# Editing an antibody Fv against a PRD domain-containing protein

The target is a PRD domain-containing protein from Tepidanaerobacter syntrophicus: MDYMSVVQKEMQLNTEEISELKSFMERLISESQKEGIHFSESRKIAVAAHYISLIRRLKAGEYLPEMDLSAVKSQLDGKIMDIALKSAEPIFSKYNLDVDEREVILIATHIGAAKEEQNKSEINSLEEGKL

The starting Fv, numbered sequentially along each chain: VH: QVQLVQSGAEVKKPGSSVKVSCKASGYMLFDFDINWVRQAPGQGLEWIGQIDFFISKTNYNAKFQGRVTITVDKSTTTAYMELSSLRSEDTAVYFCAGSPLWLYSDVLLYWGQGTTVTVSS VL: DIQMTQSPSSLSASVGDRVTITCKASQDINEYLAWYQQKPGKAPKFLIYYNEKFKWGVPDRFSGSGSGTDFTLTISSLQPEDFATYFCQQDESDPLTFGQGTKLEIK

Modelled complex:
């Protein structure tokens, strides 16, 4: 089952949400690929579900709770942060809102997780191929 | 802030089952896997398994495979751990703990308060 | 399963002391190791992952180091609130496994 079908079913997406998710995921994947970062299907599901939750918070006028993301942010490089900003910025503009850095950091961590998952997989393949 | 609140203490007889609940509240509830960890009196920590809150995919420690079932009720944002065929050695404090999906690691960042399960005649 | 062995199993120290707790893995776990603090009657509290590259609400006096099989948690100047049991945990492979704990007591 592809990630769009899983998220549509489990979160009961409406037509607008499906369109916004598709646009976001295409943007996210395209920008990430420019930096050699690829998403597994499970990572696509995770970041897609996160993005729908973001949309629903913005529509409800709700904000993330107070939280210290400084340790998380320090693990992220600037290119990953730039990808996250580019991918998420349009939804803030759509609702005439300033970009919330906390939301950008959390999307960036999904990109970082995809990169880390990819790196572990490549290392394991090389080690197996030695014999 | 993510909060995990567990069900109350249980006293059980050998051979029975126990089902412990873990209600999650707070932001981004689907950005965490729920893990179950136990601690026997005066002992260290033992990982039982985890469940992906969103797709309900489970991963069990082989030691508990066949006796443990971990489930999620998404409508109440509650995870459950059921352990069957209880023995006195299963006497422990059982914790649920959240590991963030946005960090590629099984770091146990948020913890429930613990549920004491006592198995005795 | 990857066995995690902590040293010492207990130690006594005074406020202001520098304390070192070690954790040894039975096989190479790269840097995929976490440290937890647990006070009596409480749930464990996450401290450090990945040799302090990820800390969460942790005073600067706590630091982690190590790679491969040998890891160290250091408290540079012990405070009264630091008396607790400390656990290491690997997440290199399933099942997740913990060290047996190091109980840090006031002298």

All structures and effects described here come from computer predictions, not measurements.

## VH Trp102 to His

Does this CDR-H3 candidate retain, exceed or fall short of the binding of the template, which is initially the starting design?

Result: It is predicted to fall short. Trp lies against target Val72 and Thr109, whereas His reaches only Thr109. The smaller, more polar ring probably covers this partly nonpolar surface less well.

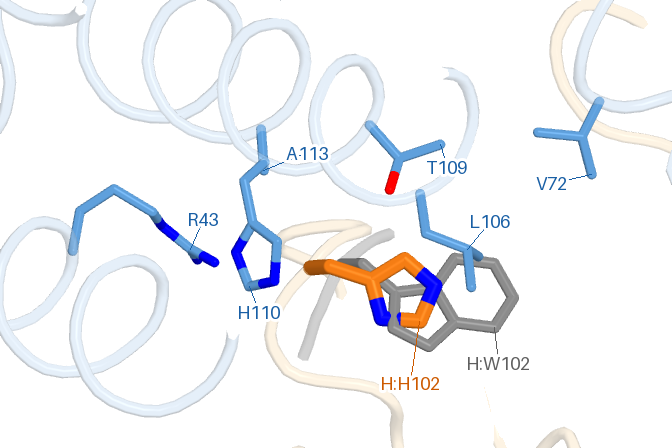
VH Trp102 to His near target Val72 and Thr109, with the old side chain gray, the new one orange and target residues blue. Only one of the repeated predictions is pictured each time, with dashes for its possible hydrogen bonds; the text goes by what most predictions agree on, which may be fewer bonds.

## VH Tyr104 to Glu

Does this CDR-H3 edit weaken the interaction?

Result: Yes, the modelled interaction weakens. Tyr rests against target Ala113, Glu116, Glu117 and Lys120, while the new Glu cannot be placed reliably. An acid may be unwelcome beside those target glutamates.

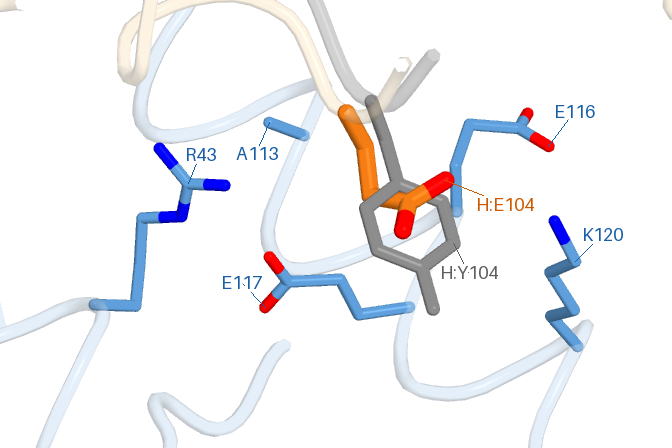
VH Tyr104 to Glu, with target Ala113, Glu116, Glu117 and Lys120.

## VH Phe54 to Ser

Would this CDR-H2 edit be worth keeping?

Result: No, predicted binding declines. Phe covers target Glu10, Met11, Ile45 and Ala49, a mostly hydrophobic patch. The position of Ser is uncertain, but it is probably too small and polar to substitute.

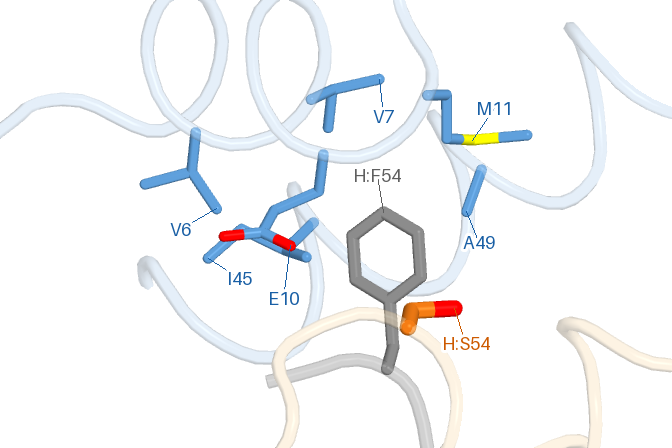
VH Phe54 to Ser, with target Glu10, Met11, Ile45 and Ala49.

## VH Asp31 to Lys

How does reversing this CDR-H1 charge alter recognition of the target?

Result: Predicted recognition worsens sharply. Asp touches target His50 and hydrogen bonds to it, while Lys has no dependable placement. A carboxylate can accept a hydrogen bond from histidine and Lys cannot, which may explain the loss.

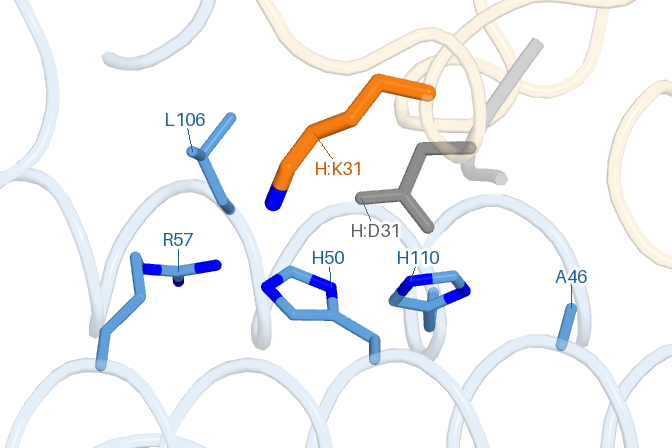
VH Asp31 to Lys, with target His50, Arg57 and His110.

## VH Phe54 to Leu

Which binds more tightly, this candidate or the template?

Result: The candidate is predicted to, and it becomes the template. Leu keeps target Glu10 and Met11 but gives up Ile45 and Ala49, while VH Tyr27 trades target Met67 for Glu62. Unlike Ser, Leu preserves hydrophobic character, though the contacts do not explain why it surpasses Phe.

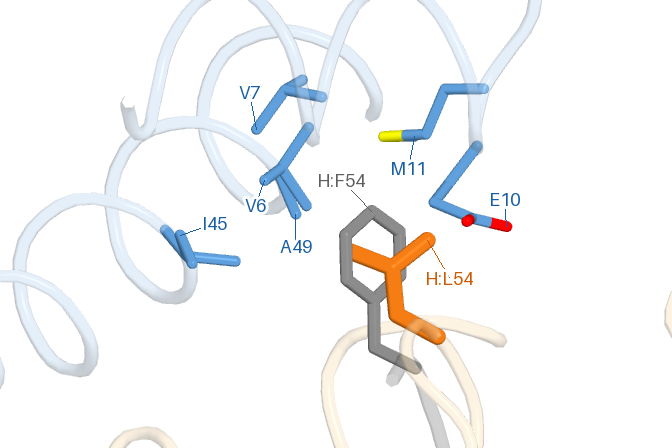
VH Phe54 to Leu, with target Glu10, Met11, Ile45 and Ala49.

## VH Trp102 to Tyr

Would swapping the template for this candidate improve the binder?

Result: No, it is a lateral move in the prediction, so Trp stays. In this template, Trp contacts target Leu106 and His110, with a backbone hydrogen bond to Thr109. Tyr lacks that bond and the Leu106 contact but lies against Thr109 and His110. A large aromatic ring seems to suffice.

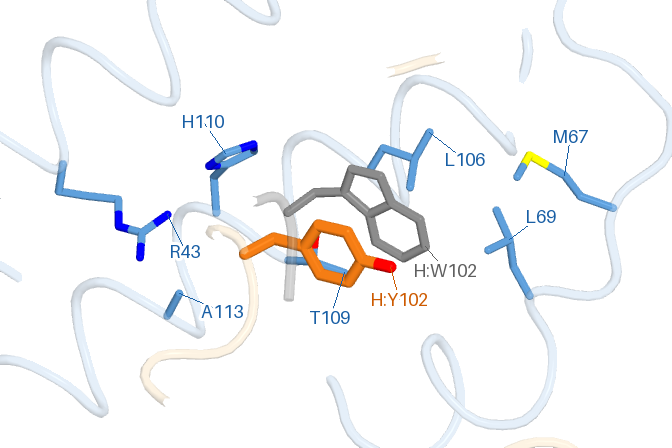
VH Trp102 to Tyr, with target Leu106, Thr109 and His110.

## VH Asp31 to Lys, with VH Leu54 present

Does this candidate match, exceed or trail the template's binding?

Result: It trails far behind in the prediction. Lys touches target His50 but lacks Asp's hydrogen bond. VH Met28 also loses target Leu106, while VL Lys53 gains a backbone hydrogen bond to target Gln75. Merely reaching the histidine appears insufficient.

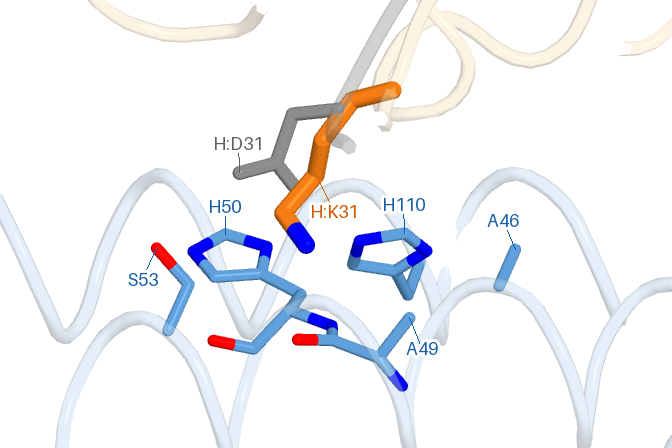
VH Asp31 to Lys, with target Ala46, Ala49, His50 and His110.

## VH Asp31 to Ser

Does a small, neutral side chain here weaken the interaction?

Result: Yes, the computed interaction is much weaker. Ser only grazes target Ala46, Ala49 and His50, and the hydrogen bond is gone. This suggests that losing the acid is costly even when no positive charge replaces it.

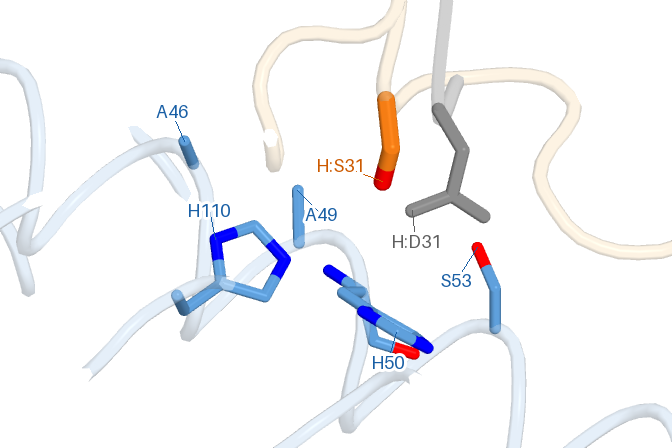
VH Asp31 to Ser, with target Ala46, Ala49 and His50.

## VL Glu92 to Leu

Is this CDR-L3 edit worth adopting?

Result: Yes, predicted binding improves, and the candidate becomes the template. Glu has no consistent partner, whereas Leu nestles against target Lys120, Ile123 and Asn124 and makes a backbone hydrogen bond to Asn124.

Elsewhere, VL Asn30 reaches target Ile123, VL Tyr32 hydrogen bonds to target Glu116, and VL Lys53 gains a backbone bond to target Gln75, though VH Tyr27 loses target Glu62. A hydrophobic side chain seems to help seat VL along this target helix.

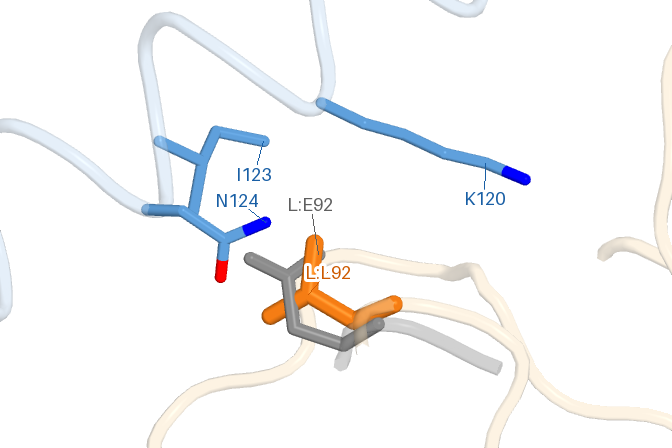
VL Glu92 to Leu, with the old binder laid onto the new pose beside target Lys120, Ile123 and Asn124.

## VH Trp102 to Tyr, with VL Leu92 present

How does this edit alter recognition in the updated template?

Result: Modelled recognition is essentially unchanged, and Trp stays. Both rings contact target Leu106 and His110, and both residues make the backbone hydrogen bond to Thr109, consistent with their similar outcomes.

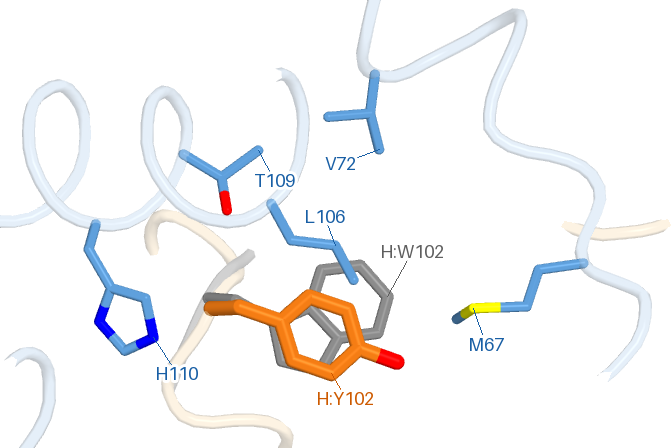
VH Trp102 to Tyr, with target Leu106, Thr109 and His110.

## VH Ser105 to Arg

Which holds the target more tightly, this CDR-H3 candidate or the template?

Result: Neither; they look equivalent in the prediction, so Ser stays. Ser just brushes target Lys120, while Arg forms a salt bridge with target Glu116. However, VL Glu31 comes close to that same negative charge, and VH Leu54 loses target Met11. These changes may offset the new bridge.

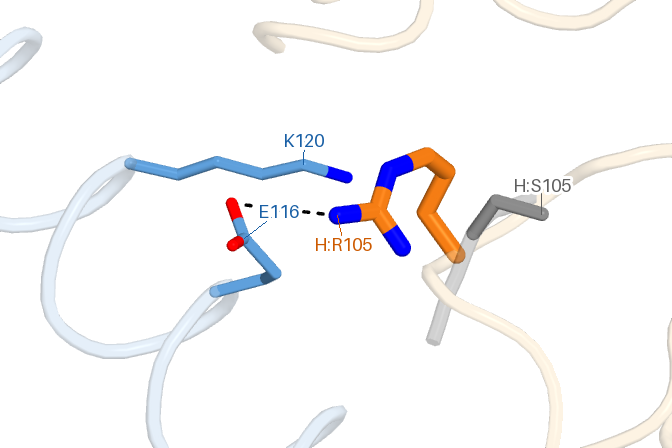
VH Ser105 to Arg, with target Glu116 and Lys120.

## VH Tyr104 to Val

Would switching to this candidate be an improvement?

Result: No, predicted binding is about the same, and Tyr stays. Tyr now lies along target Gly112, Ala113 and Glu116, while Val meets Gln75 and Gly112. VH Leu54 loses target Met11, and VL Leu92 loses its packing against target Asn124. The aromatic ring appears dispensable here.

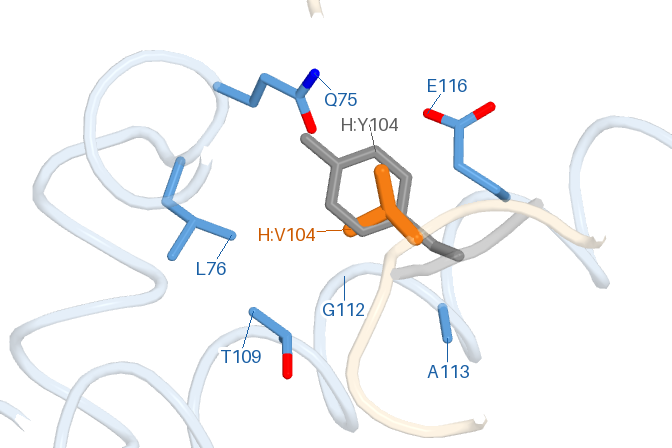
VH Tyr104 to Val, with target Gln75, Gly112, Ala113 and Glu116.

## VL Leu92 to Arg

Does this candidate retain, exceed or fall short of the template's binding?

Result: It is expected to fall short, so Leu stays. Arg hydrogen bonds to target Asn124 and forms a salt bridge with Glu127, but abandons Leu's snug fit against Lys120, Ile123 and Asn124.

VH Trp102 loses target Leu106 and its bond to Thr109, and VL Asn30 loses target Ile123. New contacts from VH Asp31 to target His110 and from VH Tyr104 to target Glu117 and Lys120 do not make up the difference. Nonpolar contact seems more valuable here than a charge pair.

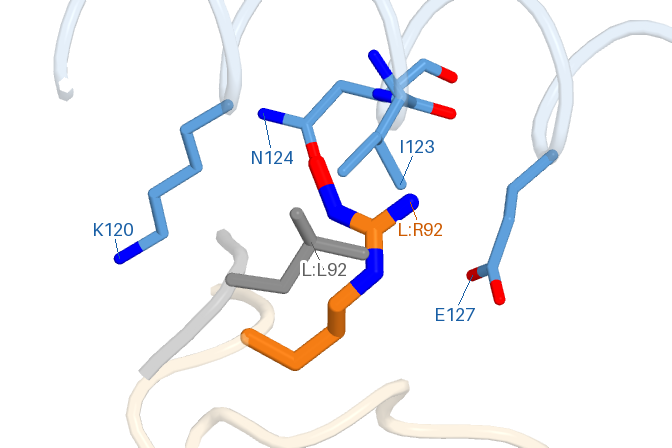
VL Leu92 to Arg, with target Lys120, Ile123, Asn124 and Glu127.

## VL Ser93 to Ala

Does removing this CDR-L3 hydroxyl weaken the interaction?

Result: No, the predicted interaction is essentially unaffected, and Ser stays. Either residue only skims target Asn124, so the hydroxyl probably contributes little.

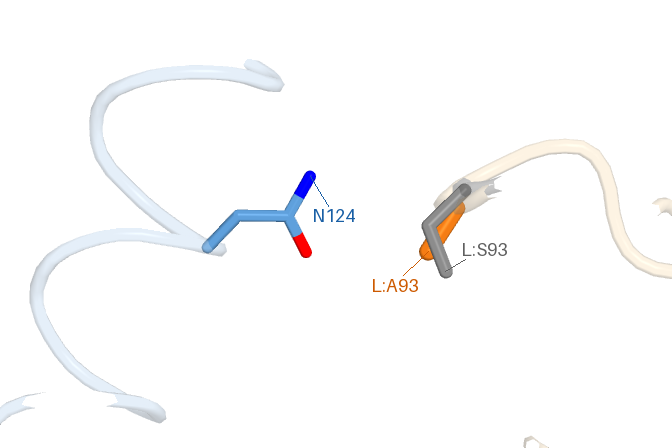
VL Ser93 to Ala, with target Asn124.

## VH Tyr104 to Ile

Would this edit be worth keeping?

Result: Not especially; computed binding barely changes, and Tyr stays. Ile keeps Tyr's contacts with target Gly112, Ala113 and Glu116 and adds Gln75 and Thr109. The wider footprint brings no clear benefit, suggesting that this site accepts various uncharged, largely nonpolar shapes.

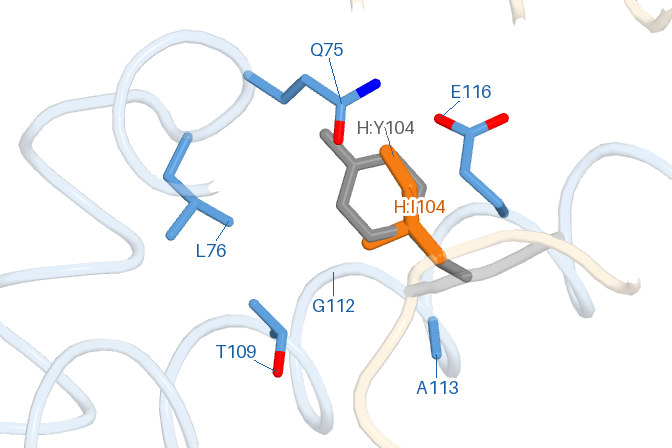
VH Tyr104 to Ile, with target Gln75, Thr109, Gly112, Ala113 and Glu116.

## VH Asp31 to Glu

How does lengthening this acid alter recognition?

Result: Predicted recognition improves, and the candidate becomes the template. Like Asp, Glu touches target His50 and hydrogen bonds to it. VH Tyr27 regains target Met67, while VH Met28 loses target Leu64. The extra methylene may let the carboxylate meet the histidine more comfortably, though the contacts alone do not establish this.

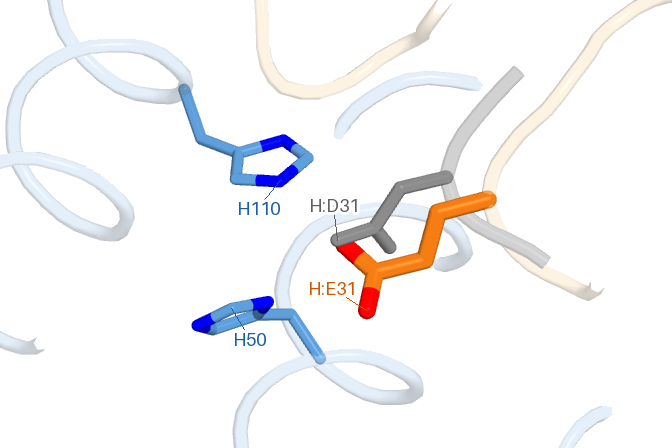
VH Asp31 to Glu, with target His50 and His110.

## VH Phe30 to Leu

Which binds more tightly, this CDR-H1 candidate or the template?

Result: Neither is predicted to have the edge, so Phe stays. Phe has no persistent target contact, and Leu only grazes target Met11. VH Glu31 gains a hydrogen bond to target His110 without a clear benefit.

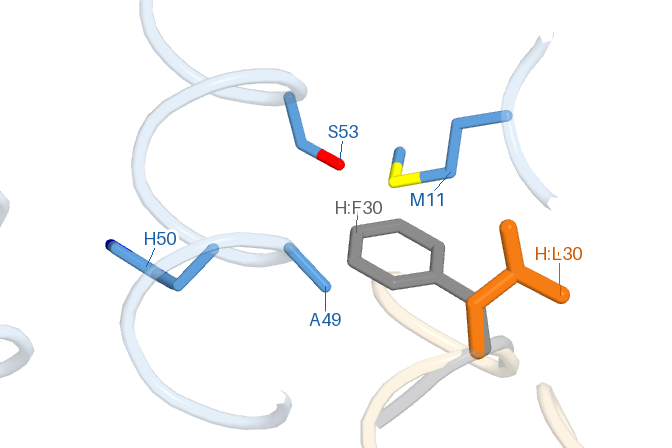
VH Phe30 to Leu, with target Met11, Ala49 and His50.

## What this target wants from a binder

The best design overall carries VH Phe54 to Leu, VL Glu92 to Leu and VH Asp31 to Glu. It is predicted to bind far better than the start, with a confidently modelled interface.

Its sequence is: VH: QVQLVQSGAEVKKPGSSVKVSCKASGYMLFEFDINWVRQAPGQGLEWIGQIDFLISKTNYNAKFQGRVTITVDKSTTTAYMELSSLRSEDTAVYFCAGSPLWLYSDVLLYWGQGTTVTVSS VL: DIQMTQSPSSLSASVGDRVTITCKASQDINEYLAWYQQKPGKAPKFLIYYNEKFKWGVPDRFSGSGSGTDFTLTISSLQPEDFATYFCQQDLSDPLTFGQGTKLEIK

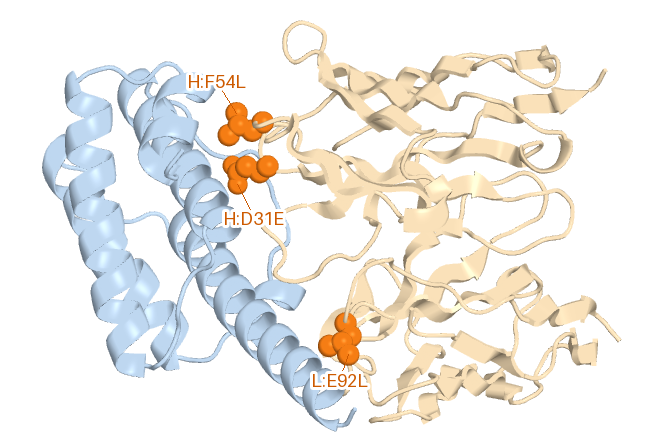
The final complex, with the target pale blue, the binder pale orange and side chains that differ from the start as orange spheres.

The predictions favor an acid at VH position 31 to hydrogen bond with target His50, preferably Glu. They favor Leu at VH position 54, against target Glu10 and Met11, and at VL position 92, against target Lys120, Ile123 and Asn124. VH position 102 suits a large aromatic, Trp or Tyr, near target Leu106 and Thr109. VH position 104 accepts Tyr, Val or Ile beside target Gly112.

Unedited residues complete the modelled interface. VH Tyr27, Met28 and Ile55 supply nonpolar contacts, and VH Leu101, VL Tyr32 and VL Lys53 supply hydrogen bonds. VH Lys74 and VL Asp91 form salt bridges with target Glu10 and Lys120, respectively.

The predictions argue most strongly against Lys or Ser at VH position 31. They also disfavor Ser at VH 54, His at VH 102, Glu at VH 104, and either Glu or Arg at VL 92. An added salt bridge or a wider footprint does not by itself improve predicted binding.